# Tuning a nanobody against Nannocystis FliJ

The target was the flagellar protein FliJ from Nannocystis, possibly just one domain of it: MDPKQQALQFYQSLGAADELSRKLLTRAAQVQRGRAAALQRRIDDLDKGGTPKEELAKLEAEMERRKTLAGNYDKLESVIGKAITLRAQLDEQKFK

The starting binder was a 112-residue nanobody (VHH): EVQLVESGGGLVQAGGSLRLSCVASGITIRNLLLAWYRQPPGNERDWVATILIGIIEYADSVKGRFTVSRDNAKNTLYLQMNSLEPEDTATYYCWDFGRKIWGQGTLVTVSS

Folding the sequences together gives this model.
Amino acid sequence: MDPKQQALQFYQSLGAADELSRKLLTRAAQVQRGRAAALQRRIDDLDKGGTPKEELAKLEAEMERRKTLAGNYDKLESVIGKAITLRAQLDEQKFK
Amino acid sequence: EVQLVESGGGLVQAGGSLRLSCVASGITIRNLLLAWYRQPPGNERDWVATILIGIIEYADSVKGRFTVSRDNAKNTLYLQMNSLEPEDTATYYCWDFGRKIWGQGTLVTVSS
């Protein structure tokens, strides 16, 4: 593939990296953290009511899954930010 | 038409290793923004790793155990998975950010 075609495909790949995508990922992370916090409160209430820890394990696993999703959204948001920066640097250098 | 085809999945014992491939056709993967995702049974797709020129990032749960790479001559994206755990059981997908396409997925099952 000639360099101009490779450069075009690269720029098109970076075109999917935008600030809207970052904002949506940040909101998705916040939603998951809110759901994890709600699960924590429910776990605390059930524990006060004497629910055995073995029975709470499903809720704890779901809470941890929600925290993991939130963390993954943050890391992906960071990658998108780095891609936006790279595109801006290449645009300033007048990518040939 | 642009296609991504994952392969290399299978059944493996905990602690084992497996290498997944994502072969692209209709597009050259050199320097593209690409990712691996996985979908555990009954759950949403989760991000695993992303590669771009000069940038490689991993989800915390796989960092240090998984390595993403690409072979431009074979037009293939790889995911090397070491020290596999039962929690890594999922269908693995590659994703092309620029064309917004998924592969069909390859199933990885890790037994204890």
């Amino acid at each position: 593939m000639d360099p101009k075609q490779q450069a075009l495909q690269f720029y098109q790949s970076l075109g999917a990296a935008d600030e809207l995508s970052r904002k949506l990922l940040t909101r998705a992370a916040q939603v998951q953290r809110g759901r994890a916090a709600a699960l924590q409160r429910r776990i605390d209430d059930l524990d006060k009511g004497g629910t055995p820890k073995e029975e709470l394990a499903k809720l704890e696993a779901e809470m941890e899954r929600r925290k993991t999703l939130a963390g993954n959204y943050d890391k992906l948001e960071s990658v998108i930010g780095k891609a936006i920066t790279l595109r801006a640097q290449l645009d300033e250098q007048k990518f040939k | 038409e642009v296609q991504l085809v994952e392969s290399g999945g299978g059944l493996v014992q905990a602690g084992g290793s497996l290498r997944l491939s994502c072969v692209a056709s209709g597009i050259t993967i050199r320097n593209l923004l690409l990712a691996w995702y996985r979908q555990p049974p009954g759950n949403e797709r989760d991000w695993v790793a992303t590669i771009l020129i000069g940038i490689i990032e991993y989800a915390d749960s796989v960092k240090g155990r998984f390595t993403v790479s690409r072979d431009n001559a074979k037009n293939t994206l790889y995911l090397q998975m070491n020290s596999l755990e039962p929690e890594d059981t999922a269908t693995y997908y590659c994703w092309d950010f620029g064309r917004k396409i998924w592969g069909q997925g390859t199933l990885v099952t890790v037994s204890s």

Numbering runs sequentially along each chain, with no antibody scheme. All structures were computed, and every effect on binding reflects a prediction model's assessment of the interface, not a measurement.

The site was a helical surface. The binder's CDR1 lay by target Gln9, Phe10 and Ser13, while CDR2 and CDR3 covered a hydrophobic patch including target Leu76, Val79, Ile80, Ala83 and Leu86. The binder's framework reached target Arg65 through Leu76. Each step changed the parent sequence, meaning the best design up to that point.

## CDR3 against the helices

Step 1 was F97M, replacing a binder phenylalanine that rested on target Leu76 and Ile80. Seemingly, the variant's predicted affinity was lower than that of the parent sequence, so Phe97 stayed. The model could no longer place the binder reliably. Methionine is hydrophobic too, but a flexible chain may be a poor substitute for a broad, rigid ring here.

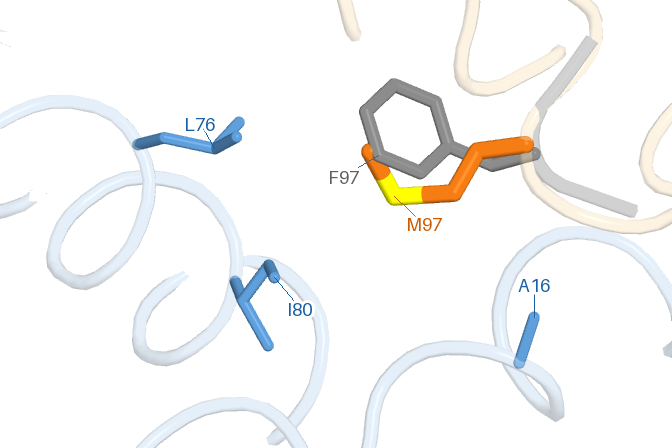
F97M near target Leu76 and Ile80, with the old side chain in gray, the new one in orange and target residues in blue. Only one of the repeated predictions is pictured each time, with dashes for its possible hydrogen bonds; a bond that most other predictions lack is treated as absent in the text.

Step 2, R99H, changed a binder arginine that only grazed target Gln9, Gln12 and Ser13. The binder bearing it was predicted to stick about as well as the parent sequence, and the change was not kept. His99 made no lasting contact, suggesting that the arginine's charge and reach had contributed little.

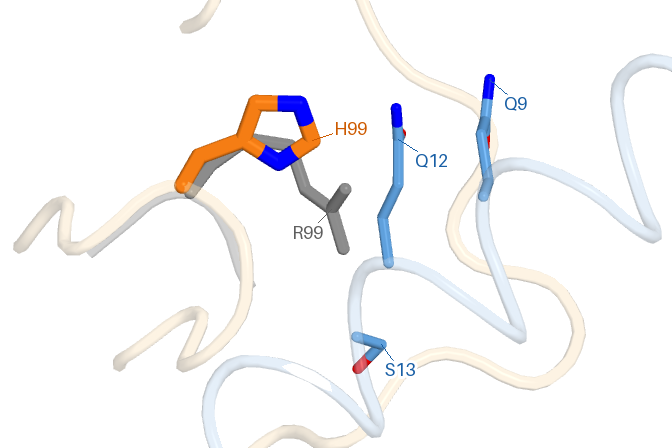
R99H beside target Gln9, Gln12 and Ser13.

## CDR1 and CDR2 around target Phe10 and Ser13

Step 3 was L33V+L52N. Binder Leu33 hydrogen-bonded through its backbone to target Ser13, and binder Leu52 sat against target Leu14, Ala83 and Leu86. In this variant the modelled interaction was greatly weakened, and both leucines were retained. No dependable binding arrangement emerged. Putting a polar amide on a greasy patch was a plausible cause, but the effect could not be separated from shortening residue 33.

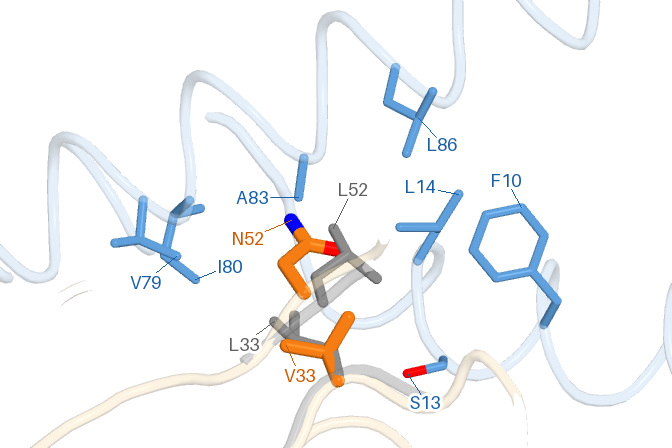
L33V+L52N laid onto the parent's pose, with target residues including Ser13, Leu14, Ala83 and Leu86.

Step 4, R30T, replaced a CDR1 arginine that brushed target Gln6. The prediction was that binding would probably be about the same, so the parent sequence stood. Thr30 had no stable contact. Elsewhere, binder Asp60 gained a backbone hydrogen bond to target Asn72, while binder Glu57 lost its salt bridge to target Lys82 and binder Phe97 came off target Leu76. Position 30 looked peripheral.

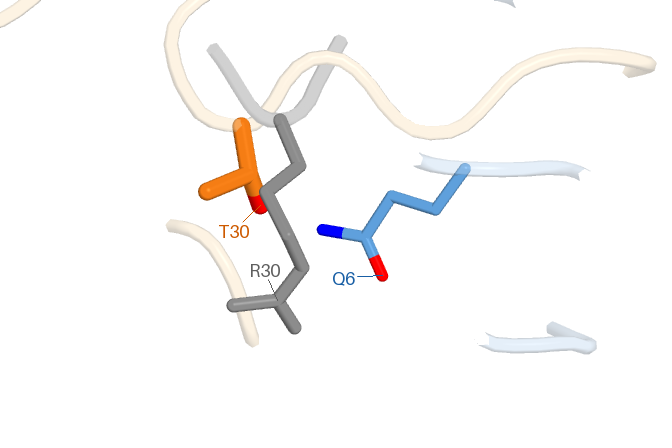
R30T next to target Gln6.

Step 5, L52R, returned to the binder leucine on target Leu14, Ala83 and Leu86. Here predicted binding got much worse, and the change was dropped. The binder's placement became uncertain. A charged group is costly to bury without a partner, and this hydrocarbon patch probably offered none.

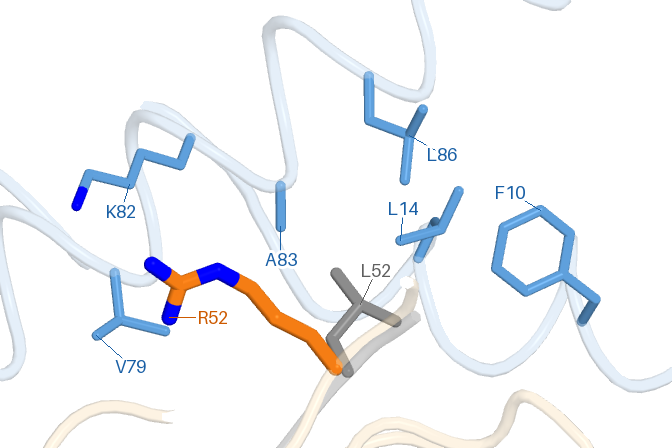
L52R laid onto the parent's pose, near target Leu14, Ala83 and Leu86.

Step 6 was L33Y, at the binder residue whose backbone bonded to target Ser13. When it was modelled, the complex was strongly destabilized, so Leu33 remained. The model found no convincing pose. Tyrosine can make the same backbone bond, so the likelier trouble was fitting its large ring against the helices.

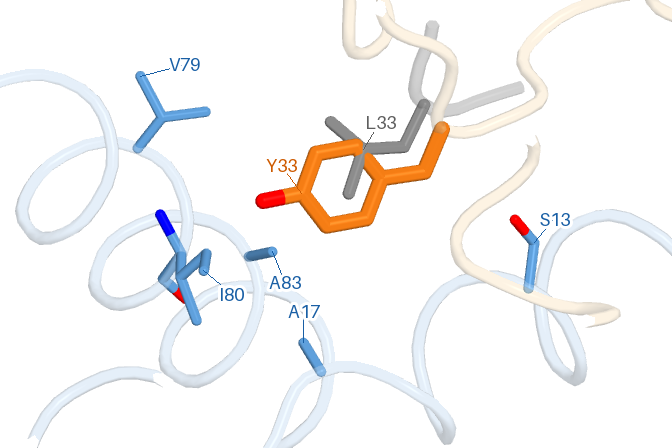
L33Y among target Ser13, Ala17, Val79, Ile80 and Ala83.

Step 7, I53A, trimmed a CDR2 side chain that leaned on target Phe10. The variant's computed affinity seemed about equal to that of the parent sequence, and it was set aside. Ala53 had no regular contact, binder Leu52 left target Leu14, and binder Glu57 again lost its bridge to target Lys82. Apparently none of those interactions was essential.

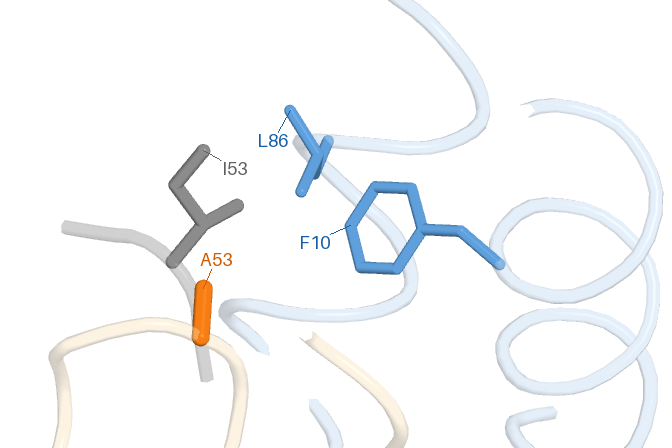
I53A with target Phe10 and Leu86.

## The loops facing target Gln9 to Ser13 and Val79 to Leu86

Step 8 was R99Y, at the CDR3 arginine that skimmed target Gln9, Gln12 and Ser13. The binder carrying it was expected to stick worse than the parent sequence, which was kept. Its position on the target was poorly defined. Since histidine had been tolerated, losing the charge was an unlikely explanation. The larger ring may have been awkward, though the contacts did not establish why.

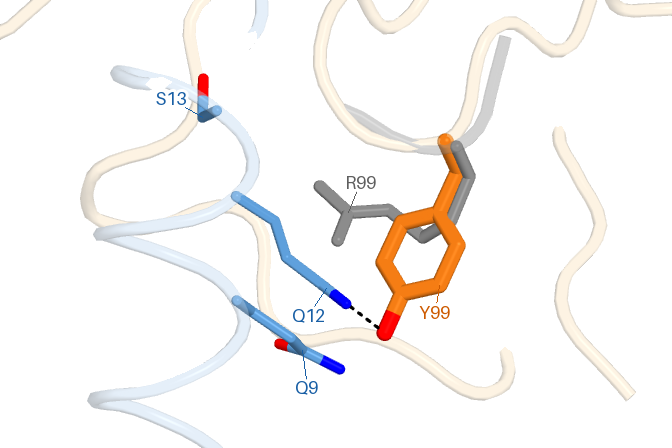
R99Y beside target Gln9, Gln12 and Ser13.

Step 9, L52F, put an aromatic ring in place of the binder leucine touching target Leu14, Ala83 and Leu86. The predicted interaction was weakened, though less severely than with arginine, and Leu52 stayed. Again the model settled on no clear arrangement. Hydrophobicity alone seemed insufficient, and leucine's size and shape probably mattered too.

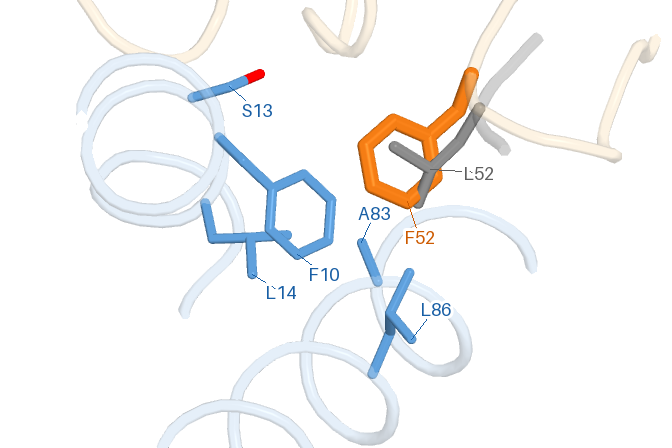
L52F near target Leu14, Ala83 and Leu86.

Step 10 was E57W. This CDR2 glutamate lay against target Val79 and formed a salt bridge with target Lys82. With the change, the model indicated that binding would probably improve, and the variant became the parent sequence. Trp57 covered target Val79 and Ala83, while binder Ile55 lost contact with target Lys82 and binder Phe97 with target Leu76. Alanine's tiny side chain leaves room on a helix for a flat indole, and burying that surface was probably worth more than a salt bridge that had already proved dispensable.

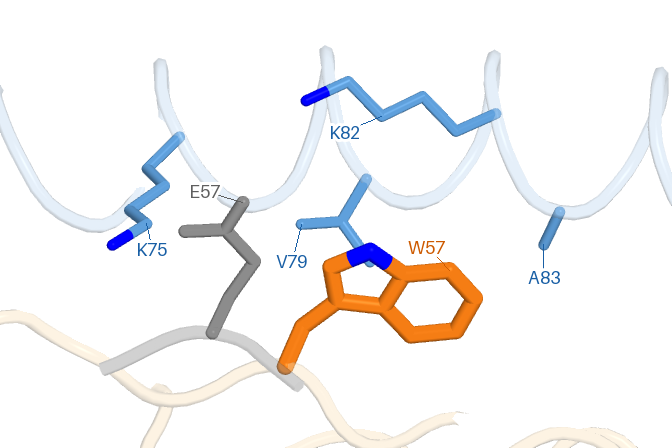
E57W with target Lys75, Val79, Lys82 and Ala83.

Step 11 was L33T. In the new parent sequence, binder Leu33 rested on target Ala83. Predicted binding stayed roughly where it was, and the change was not carried forward. The pose shifted: Thr33 hydrogen-bonded to target Arg87, binder Leu52 also met Arg87, and binder Lys100 formed a salt bridge with target Asp18. These gains may have offset the lost leucine packing. Unlike tyrosine on the earlier parent, this small side chain was accommodated.

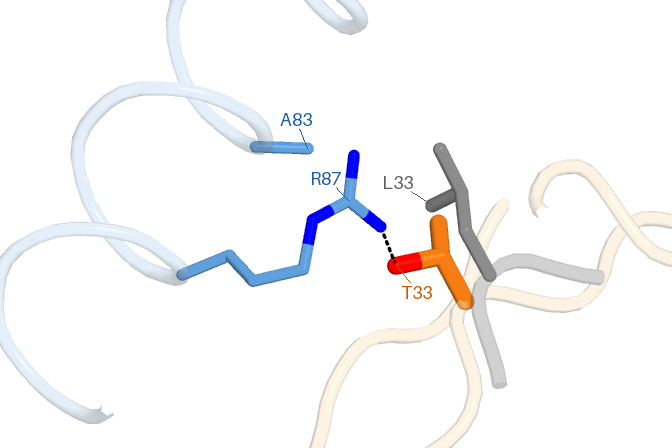
L33T with target Ala83 and Arg87.

## CDR3 and its CDR2 neighbours

Step 12 combined I53A+F97M. By now binder Ile53 only just reached target Leu90, and binder Phe97 lay on target Ile80. When the pair was modelled, the complex was destabilized, so neither change was adopted. Ala53 had no consistent contact, while Met97 still touched target Ile80. The single changes on the earlier parent pointed to F97M as the likelier cause, suggesting that merely reaching Ile80 was not enough.

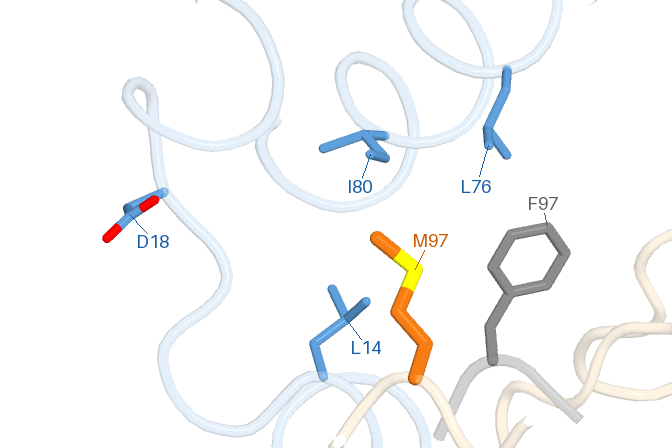
F97M, from the I53A+F97M variant, near target Leu14, Asp18, Leu76 and Ile80.

Step 13, F97V, swapped the binder's ring on target Ile80 for a short, branched side chain. The predicted affinity appeared far lower than that of the parent sequence, and Phe97 was retained. The model could not dock this variant with any certainty. Valine probably filled too little of the space, consistent with methionine's milder penalty.

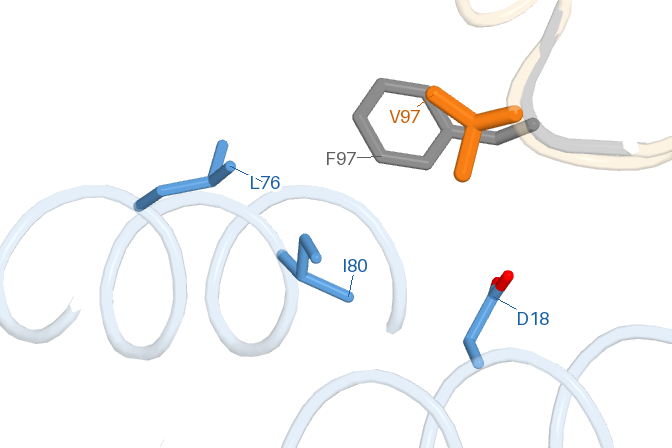
F97V laid onto the parent's pose, with target Asp18, Leu76 and Ile80.

Step 14 was G98S, at a CDR3 glycine with no persistent target contact. This binder was computed to stick about as well as the parent sequence, which stayed in place. Ser98 lightly touched target Leu14 and Ala17, and binder Phe97 regained target Leu76. There seemed to be room for a small side chain, but little to gain from it.

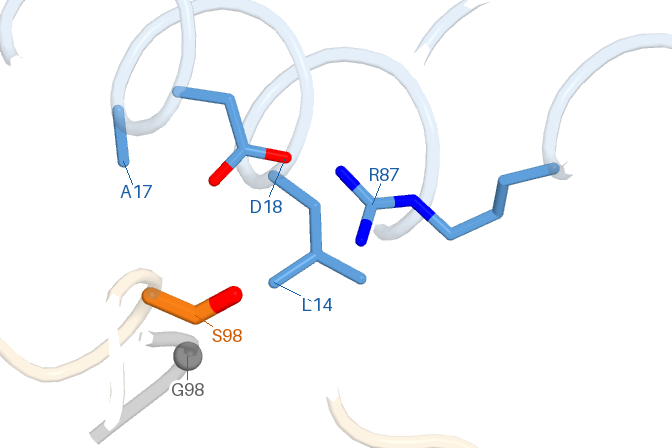
G98S near target Leu14, Ala17, Asp18 and Arg87.

Step 15 was T50V+K100R. Binder Thr50 sat on target Val79, and binder Lys100 hydrogen-bonded to target Ser21. The modelled interaction was greatly strengthened, and this variant became the parent sequence. Val50 still met Val79, while Arg100 kept the Ser21 bond and added packing against target Leu20.

Elsewhere, binder Trp47 gained a hydrogen bond to the backbone of target Asn72, binder Leu52 reached target Arg87, and binder Phe97 met target Ser21. Hydrogen bonds from binder Asn43 to target Arg65 and from binder Tyr58's backbone to target Lys75 were lost. Valine replaces threonine's hydroxyl with a methyl, which should suit a hydrophobic neighbour, and arginine offers a broad, flat end that can both pack and donate hydrogen bonds. Either or both could have produced the gain.

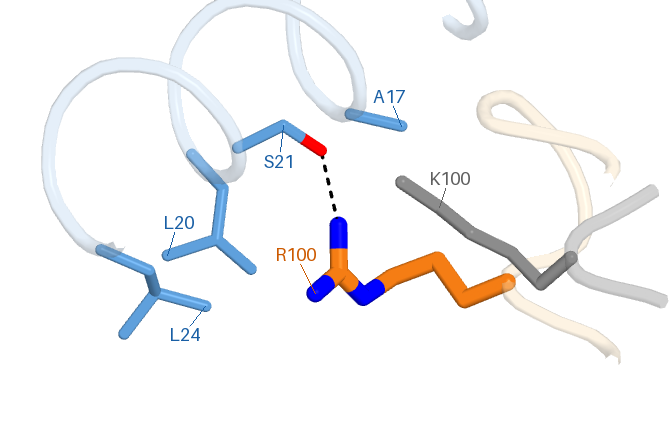
K100R, from the T50V+K100R variant, with target Ala17, Leu20, Ser21 and Leu24.

Step 16 was W57Y+R100M. Binder Trp57 spanned target Val79 and Ala83, and binder Arg100 lay along target Leu20 while bonding to Ser21. The model suggested that binding would probably be badly compromised, so both changes were discarded. Tyr57 kept Val79 but lost Ala83, and Met100 touched target Ala17 and Leu20 without the Ser21 bond. The smaller ring and the missing donor were both plausible causes, and this pair could not distinguish them.

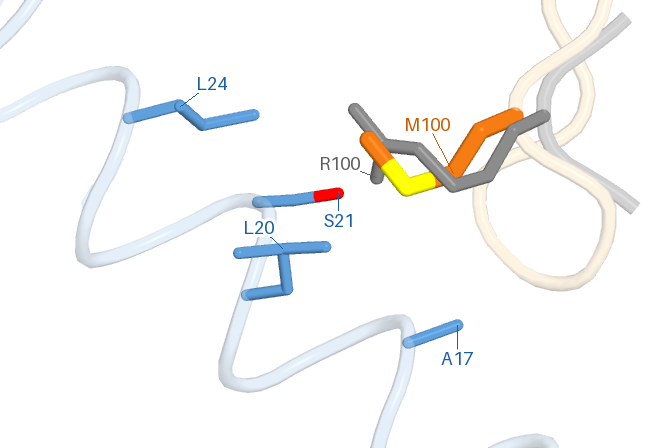
R100M, from the W57Y+R100M variant, with target Ala17, Leu20, Ser21 and Leu24.

## The whole interface

The best design carried T50V+E57W+K100R: EVQLVESGGGLVQAGGSLRLSCVASGITIRNLLLAWYRQPPGNERDWVAVILIGIIWYADSVKGRFTVSRDNAKNTLYLQMNSLEPEDTATYYCWDFGRRIWGQGTLVTVSS

Its predicted binding was far better than that of the starting nanobody, although the modelled interface was only moderately certain.

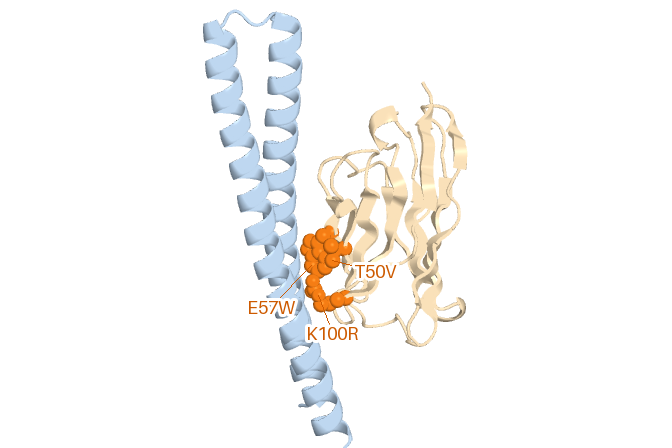
The final complex, with the target in pale blue, the binder in pale orange and side chains that differ from the start as orange spheres.

The predictions favored well-fitted hydrophobic cover over target Val79, Ile80 and Ala83. On the binder, that meant phenylalanine at 97, leucine at 52 and tryptophan at 57. They also favored valine at 50 together with arginine at 100, the latter packing against target Leu20 and hydrogen-bonding to Ser21.

The binder's framework supplied much of the remaining contact, though no step tested it. Binder Glu44 paired with target Arg35, Arg65 and Arg66, binder Asp60 paired with target Lys75, and binder Trp47 lay across target Asn72, Lys75 and Leu76.

Binder positions 30, 53 and 98 tolerated the small residues tried, as did 33 with threonine and 99 with histidine, all without predicted benefit. The predictions argued against arginine or phenylalanine at 52, tyrosine at 33 or 99, methionine or valine at 97, and the pairs L33V+L52N and W57Y+R100M.